# Fitting a minibinder to purine nucleoside phosphorylase

How does a helix grip a surface that mixes glycine-rich backbone, nonpolar side chains and scattered charges? This site on purine nucleoside phosphorylase presents all three. Exposed backbone offers hydrogen bonds, nonpolar patches invite close packing, and charges can attract or repel.

Target sequence: MEKRYTYDDYQKTSEWLLSRTKHRPQVAVICGSGLGSLAGKVTEAQSFDYSEIPNFPQSTVPGHAGRLVFGFLNGKACVMMQGRFHMYEGYSISKVTFPVRVFFLMGVDTLVVTNAAGGLNPEFEVGDIMLIRDHINLPGFSGVNPLIGPNDERFGLRFPAMSDAYDRDMRQTAHRVWKEMGQQRELKEGTYVMLAGPSFETVAECWLLQKLGADAVGMSTVPEVIVARHCGLRVFGFSLITNKVVFDYESKEKVNHEEVLEAGRQAAQKLEEFVSILMMSIPPPAEVS

Starting binder: MNLPELLRFASNADLALHYVLTNGRFTPEERREEAEKYAREYARAWRLIRQTEAELARRAARR

Modelled complex:
Amino acid sequence: MEKRYTYDDYQKTSEWLLSRTKHRPQVAVICGSGLGSLAGKVTEAQSFDYSEIPNFPQSTVPGHAGRLVFGFLNGKACVMMQGRFHMYEGYSISKVTFPVRVFFLMGVDTLVVTNAAGGLNPEFEVGDIMLIRDHINLPGFSGVNPLIGPNDERFGLRFPAMSDAYDRDMRQTAHRVWKEMGQQRELKEGTYVMLAGPSFETVAECWLLQKLGADAVGMSTVPEVIVARHCGLRVFGFSLITNKVVFDYESKEKVNHEEVLEAGRQAAQKLEEFVSILMMSIPPPAEVS
Amino acid sequence: MNLPELLRFASNADLALHYVLTNGRFTPEERREEAEKYAREYARAWRLIRQTEAELARRAARR
């Protein structure tokens, strides 16, 4: 078993960050693949490369973005992960989820997750945005869960409930705001299933995942949400549908890749605008007595 | 390009890389070629972002 982080490790990191910035974020945002430009909408931005933050996981790819961006998004105090960690990159699950507990100790009460995902639901098209209603922690069935090991009650309960992981009020708000934005396609809602990767799903696995009730498939998010919910953070999030999975062994269909990429780019910008607008609907922080 | 435009360019390259890697319709050779292209675009964009941020910081320090 790899070395587990101690409470003091998380605390040292949170205190280091709070001592280097005047920002006091309420909301943490994890920017998925293709969604890092959301950080460009942050005002009064102050950033820290992951490499300078004590105990933070280090980038394994030279030239890859990896930083926290503090500031305001539509007036909401936030911290953004511009670059997340994936288990398929070789990070332990404790490293993947390390930032979430740091954010909790900094006073964050809400986690917004975004990701890029393959569409399993046949009604989904590239460029659709799926509000995440629920997830399937497939690696967890094989003993890969970030909460395995001793429980530290300062973060949460030994046996946390997950049936309410994705906040109902924010999901209702998301549908209302989406409609008010006048979008032509409906906001989708569904279940995200995680694979560990790095290999993608086979044709047989696509059929299995659909039978399991999954609407979209990706390689992230679920461990972060589990840890966030263990800490009692409000969670909501979205998948950008970037491709449709392959259900047919013999498909040779030609695809106009540039048209598909353009649809994805337009949808990514739309999702960034949507997340920015939704910041205004997050309840204010609870008063501390 | 200004900083917001560079950030968008980097994000678009990142999205394209993700698409190439997750799309089953590419042959192995096509996937390799396209993935290398978008990875280079992404890396180049981030070099320019870093350079632009450094220049902006220098200008702010002179005031």

All structures here are modelled, and every effect on binding comes from a calculation, not an experiment. Each design is made from, and compared with, the best so far, called the incumbent. Mutations always refer to the 63-residue binder.

## Design 1: F26Y

What does F26Y, which adds a hydroxyl to a loop residue, do?

Result: Predicted binding is essentially unchanged. Either ring rests against target H257, and the hydroxyl finds no target partner. Binder A16 loses contact with target L261, and the starting design remains the incumbent.

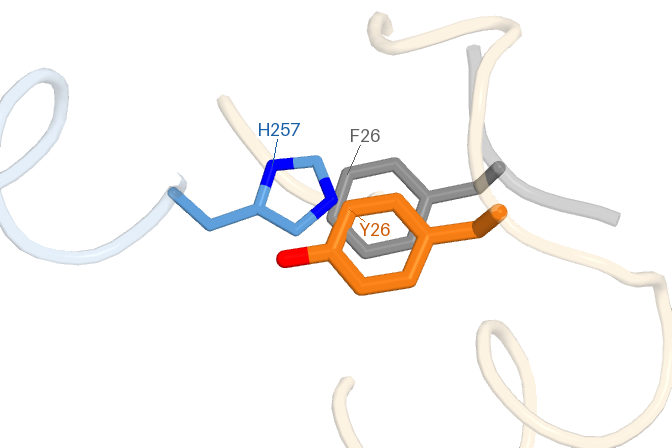
F26Y beside target H257, with the old side chain gray, the new one orange and target residues blue. Only one of the repeated predictions is pictured each time, with dashes for its possible hydrogen bonds; the text goes by what most predictions agree on, which may be fewer bonds.

## Design 2: L15H, A16G, L21F

How does the first helix respond to L15H, A16G and L21F together?

Result: Predicted affinity falls sharply, and the mutations are dropped. In the incumbent, L15 lies against target G34, G264 and R265, A16 against target L261, and L21 against target F200. The variant cannot be placed reliably. Burying a polar histidine or loosening the helix with glycine could each be costly.

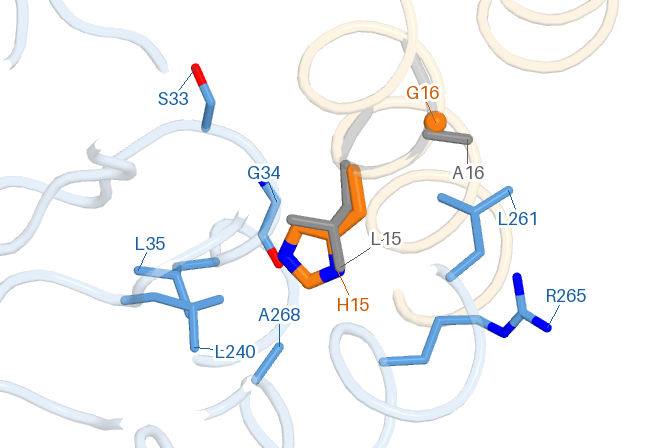
L15H and A16G overlaid on the incumbent's pose, near target G34, L240, L261 and R265.

## Design 3: L7A, L15H, R25N

What happens when L15H comes with L7A and R25N?

Result: Predicted binding is far weaker, so the incumbent stands. Again the placement is uncertain. The mutations put at risk L7's contact with target S37 and R25's contacts with target S251 and V255. L15H is a suspect, being shared with design 2, but is never tested alone.

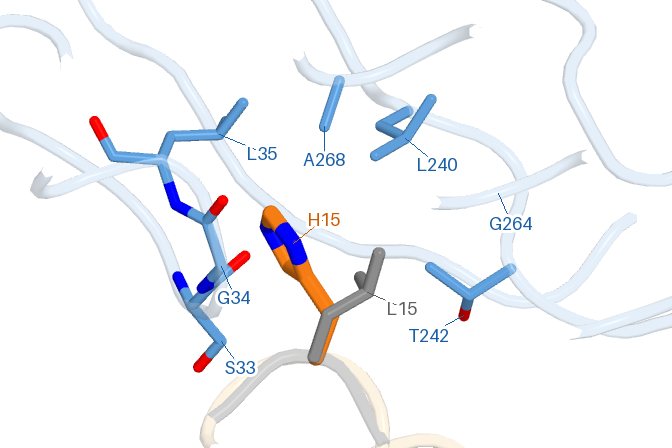
L15H overlaid on the incumbent's pose, near target G34, L240, T242 and G264.

## Design 4: G24P

What follows when G24P puts a rigid residue in the loop?

Result: Predicted affinity holds about level. Glycine only grazes target V246, whereas the proline ring sits against it. The added contact brings no clear benefit, and the mutation is not kept.

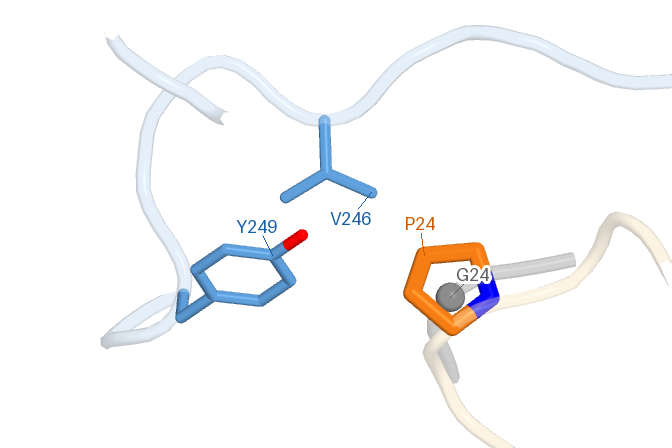
G24P near target V246 and Y249.

## Design 5: L21V, R25K, E53Q

Where do three conservative mutations, L21V, R25K and E53Q, lead?

Result: Predicted binding weakens, and all three are set aside. No trustworthy pose emerges, so explanations are tentative. Valine may not reach target F200, lysine has fewer hydrogen-bond donors than arginine, and neutral glutamine cannot keep the salt bridge to target R67.

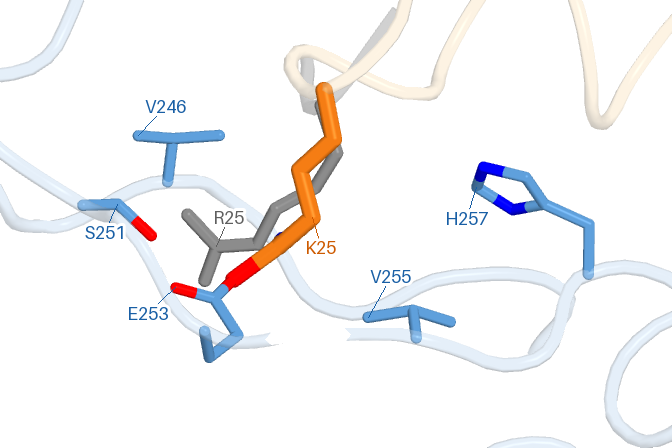
R25K near target S251, E253 and V255.

## Design 6: Y19M

How does Y19M, trading a ring for a flexible chain in the first helix, fare?

Result: Predicted affinity rises, making this the new incumbent. Tyrosine hydrogen-bonds to target H257 and touches target V260 and L261. Methionine gives up H257, keeps the other two, and reaches target T242 and G264. Its unbranched chain probably fits this largely nonpolar recess better.

Elsewhere, binder S11 and L15 gain packing with target S37 and L240 respectively, and binder R25 forms a salt bridge to target E253. Binder A16 and L21 lose their contacts.

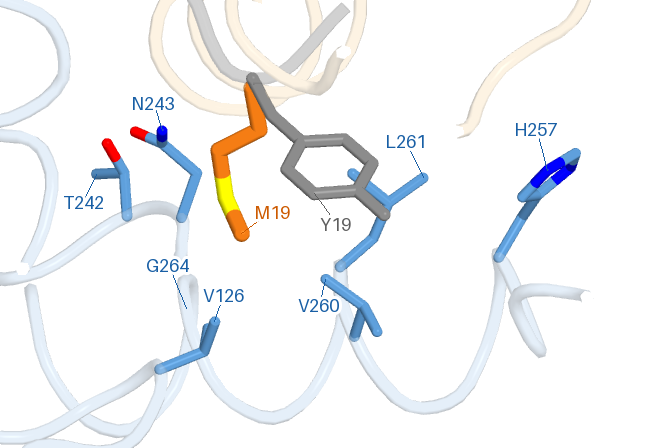
Y19M among target T242, H257, V260, L261 and G264.

## Design 7: L7F, M19Y, E41I

What comes of combining L7F, M19Y and E41I?

Result: Predicted binding is weaker, and the incumbent stays. F7 adds contacts with target G40 and R67, while position 41 has no lasting target contact either way. Y19 regains target H257 but loses T242 and G264, and binder Y38 leaves target L261. Reversing the previous gain is a plausible cause, though the other mutations may contribute.

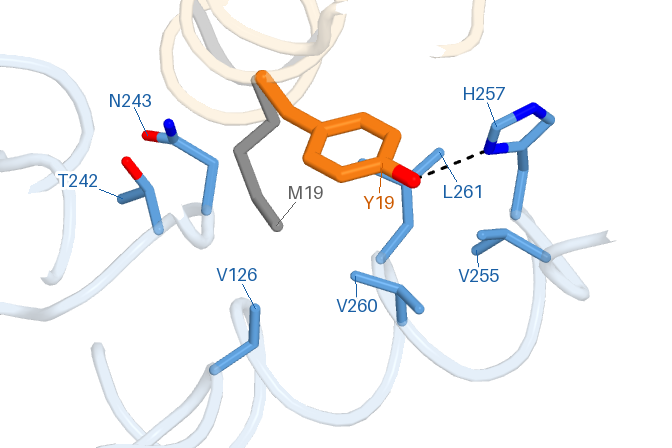
M19Y near target T242, H257, V260 and L261.

## Design 8: T22A, F26Y

What if T22A, at the end of the first helix, accompanies F26Y?

Result: Predicted binding strengthens, and both mutations carry forward. A22 loses threonine's side-chain hydrogen bond to target N243 but keeps the backbone one, along with its packing against target F200. Y26 stays on target H257, and binder L21 returns to F200.

The smaller alanine may let the helix settle more comfortably. F26Y was neutral earlier, which points toward T22A, but that was in a different background and the credit remains shared.

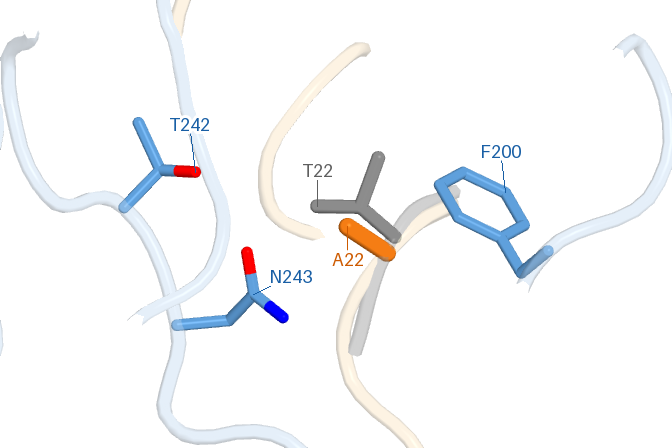
T22A beside target F200, T242 and N243.

## Design 9: L7F, L15F

What do L7F and L15F, two larger side chains on the first helix, bring?

Result: Predicted affinity drops steeply, and neither is kept. F7 presses more closely on target S37, G40 and R67, and F15 adds target T242 to leucine's contacts. However, binder M19 loses target G264, L21 loses target F200, and A22 loses its backbone bond to target N243. The extra bulk may prop the helix away from the surface.

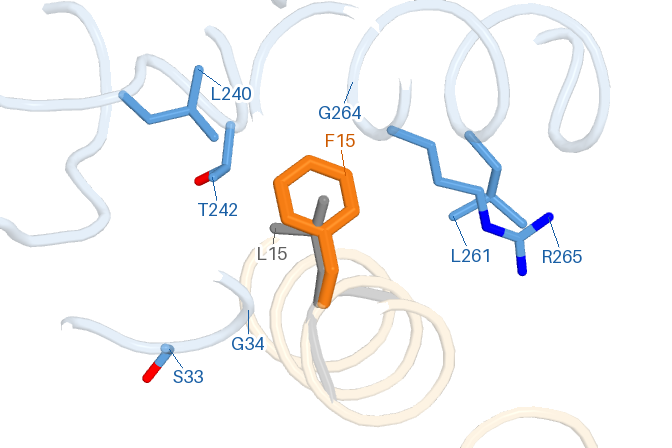
L15F among target G34, L240, T242, G264 and R265.

## Design 10: L21Q, G24P, Y42L

How do L21Q, G24P and Y42L, spanning both helices and the loop, work together?

Result: Predicted affinity rises, and this design becomes the incumbent. Q21 only brushes target F200, while P24 meets target V246. L42 still touches target H64 but lacks tyrosine's hydrogen bond to the backbone of target A65.

Binder R25 gains a hydrogen bond to the backbone of target K244, and binder W46 now reaches target H64. A stiffer loop and more room for tryptophan might explain the gain, but G24P alone was neutral earlier and no single mutation can claim it.

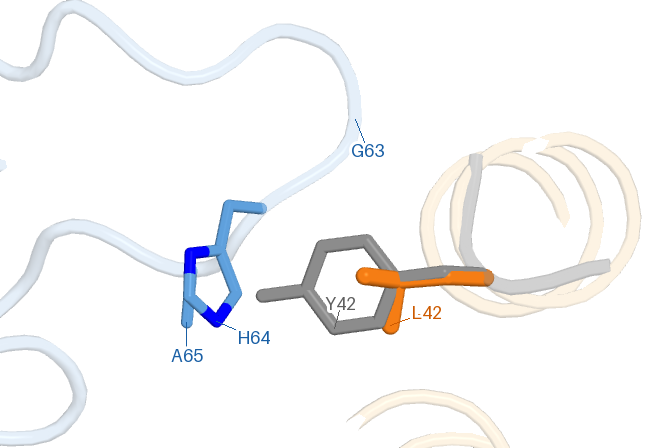
Y42L next to target G63, H64 and A65.

## Design 11: M19Y

What does M19Y do on its own in this background?

Result: Predicted binding is much weaker, so methionine stays. Tyrosine again trades target T242 and G264 for H257. Binder A16 regains target L261, but binder Y38 loses it, and binder E30 loses its hydrogen bond to target H257. This isolated reversal supports the inference that fit matters more here than tyrosine's hydrogen bond.

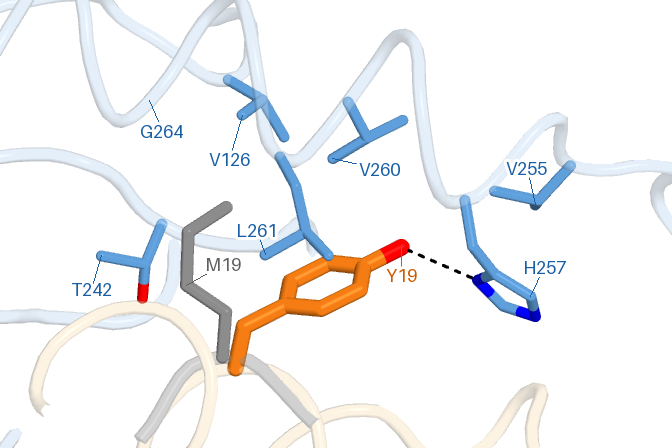
M19Y among target T242, H257, V260, L261 and G264.

## Design 12: R50Y

What is the effect of R50Y, which removes a charge from the second helix?

Result: Predicted affinity scarcely moves, and the incumbent keeps R50. Arginine forms a salt bridge with target D49 but also sits near the positive target R67. Tyrosine only skims this patch, so losing the attraction and the repulsion together may roughly cancel.

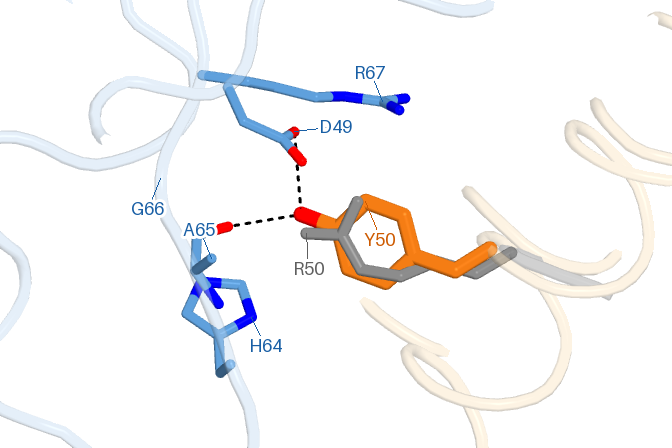
R50Y near target D49, A65 and R67.

## Design 13: N12S, P24R, Y38Q

How does the interface take N12S, P24R and Y38Q?

Result: Predicted binding becomes far weaker, and the mutations are discarded. In the incumbent, these positions touch target R265, V246 and L261 respectively. Polar replacements for proline and tyrosine may suit the latter two poorly, but without a dependable pose the cause stays open.

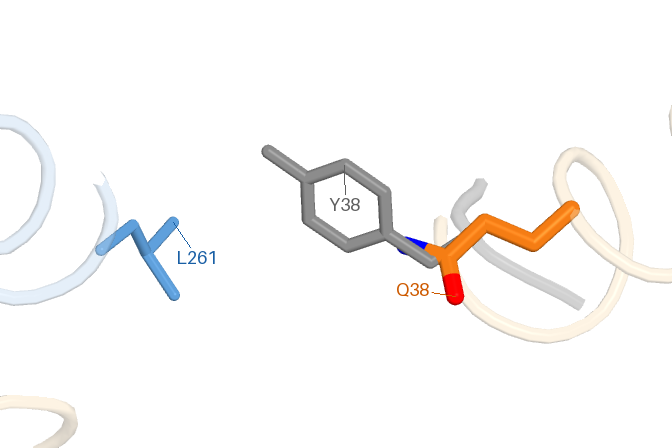
Y38Q overlaid on the incumbent's pose, beside target L261.

## Design 14: D14N, M19L, A22E

What happens with D14N, M19L and A22E along the first helix?

Result: Predicted affinity falls a long way, leaving the incumbent in place. N14 lacks aspartate's hydrogen bond to the backbone of target G34. Branched L19 keeps target T242 and L261 but misses V260 and G264. E22 touches target F200 and N243 without the backbone bond to N243. Binder R25, E30 and W46 each lose a contact too, so the damage may have several sources.

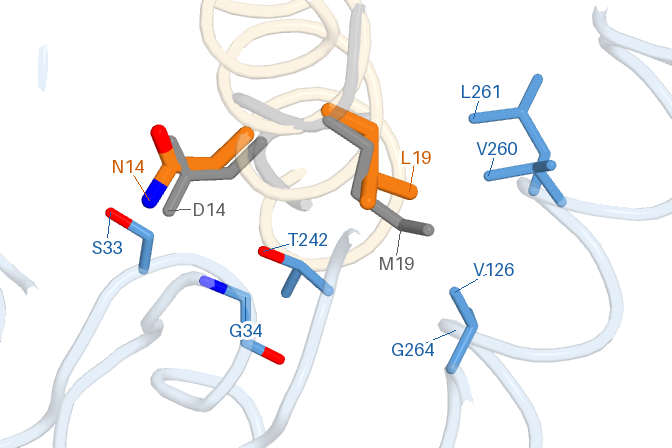
M19L and D14N near target S33, G34, T242, V260, L261 and G264.

## Design 15: E53K

What does E53K, a charge reversal on the second helix, do?

Result: Predicted binding is weaker, and glutamate is retained. The salt bridge to target R67 gives way to two neighbouring positive charges, which a new hydrogen bond to target S47 apparently cannot offset. Binder R50 also loses its salt bridge to target D49, and binder L7 and W46 each lose a contact.

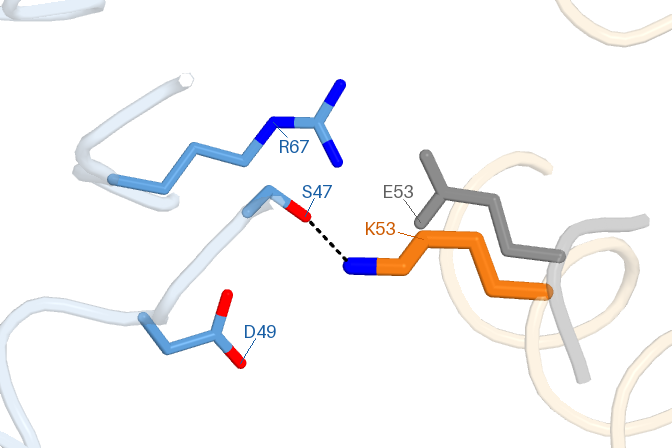
E53K near target S47, D49 and R67.

## What the target asks of a binder

Design 10 is the best overall, carrying Y19M, L21Q, T22A, G24P, F26Y and Y42L. Its predicted binding is far stronger than that of the starting design, and its interface is modelled with confidence.

Final binder: MNLPELLRFASNADLALHMVQANPRYTPEERREEAEKYARELARAWRLIRQTEAELARRAARR

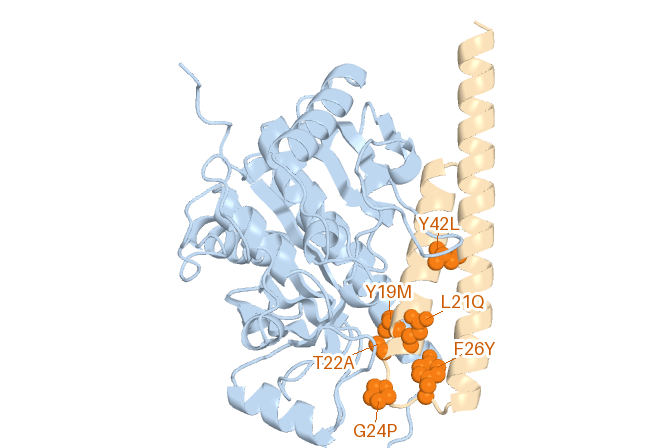
The final complex, with the target pale blue, the binder pale orange and the mutated side chains as orange spheres.

The predictions most clearly favor flexible, nonpolar methionine at binder position 19, among target T242, V260, L261 and G264, and a negative charge at 53, facing target R67. On evidence from combined mutations, they also favor leucine at 15, a small residue at 22 and aspartate at 14.

In the model, binder S11 hydrogen-bonds to the backbone of target G34 through S37, and binder H18 to target T242. Binder R25 pairs with target E253, binder Y38 covers target L261, and binder W46 lies over target H64 and R67. None of these is tested alone. Positions 26 and 50 appear more tolerant.

The predictions argue against tyrosine at 19 and lysine at 53 and, less certainly, against histidine or phenylalanine at 15 and glutamate at 22. Across these models, an added contact is no guarantee of a gain, especially when neighbouring residues lose theirs.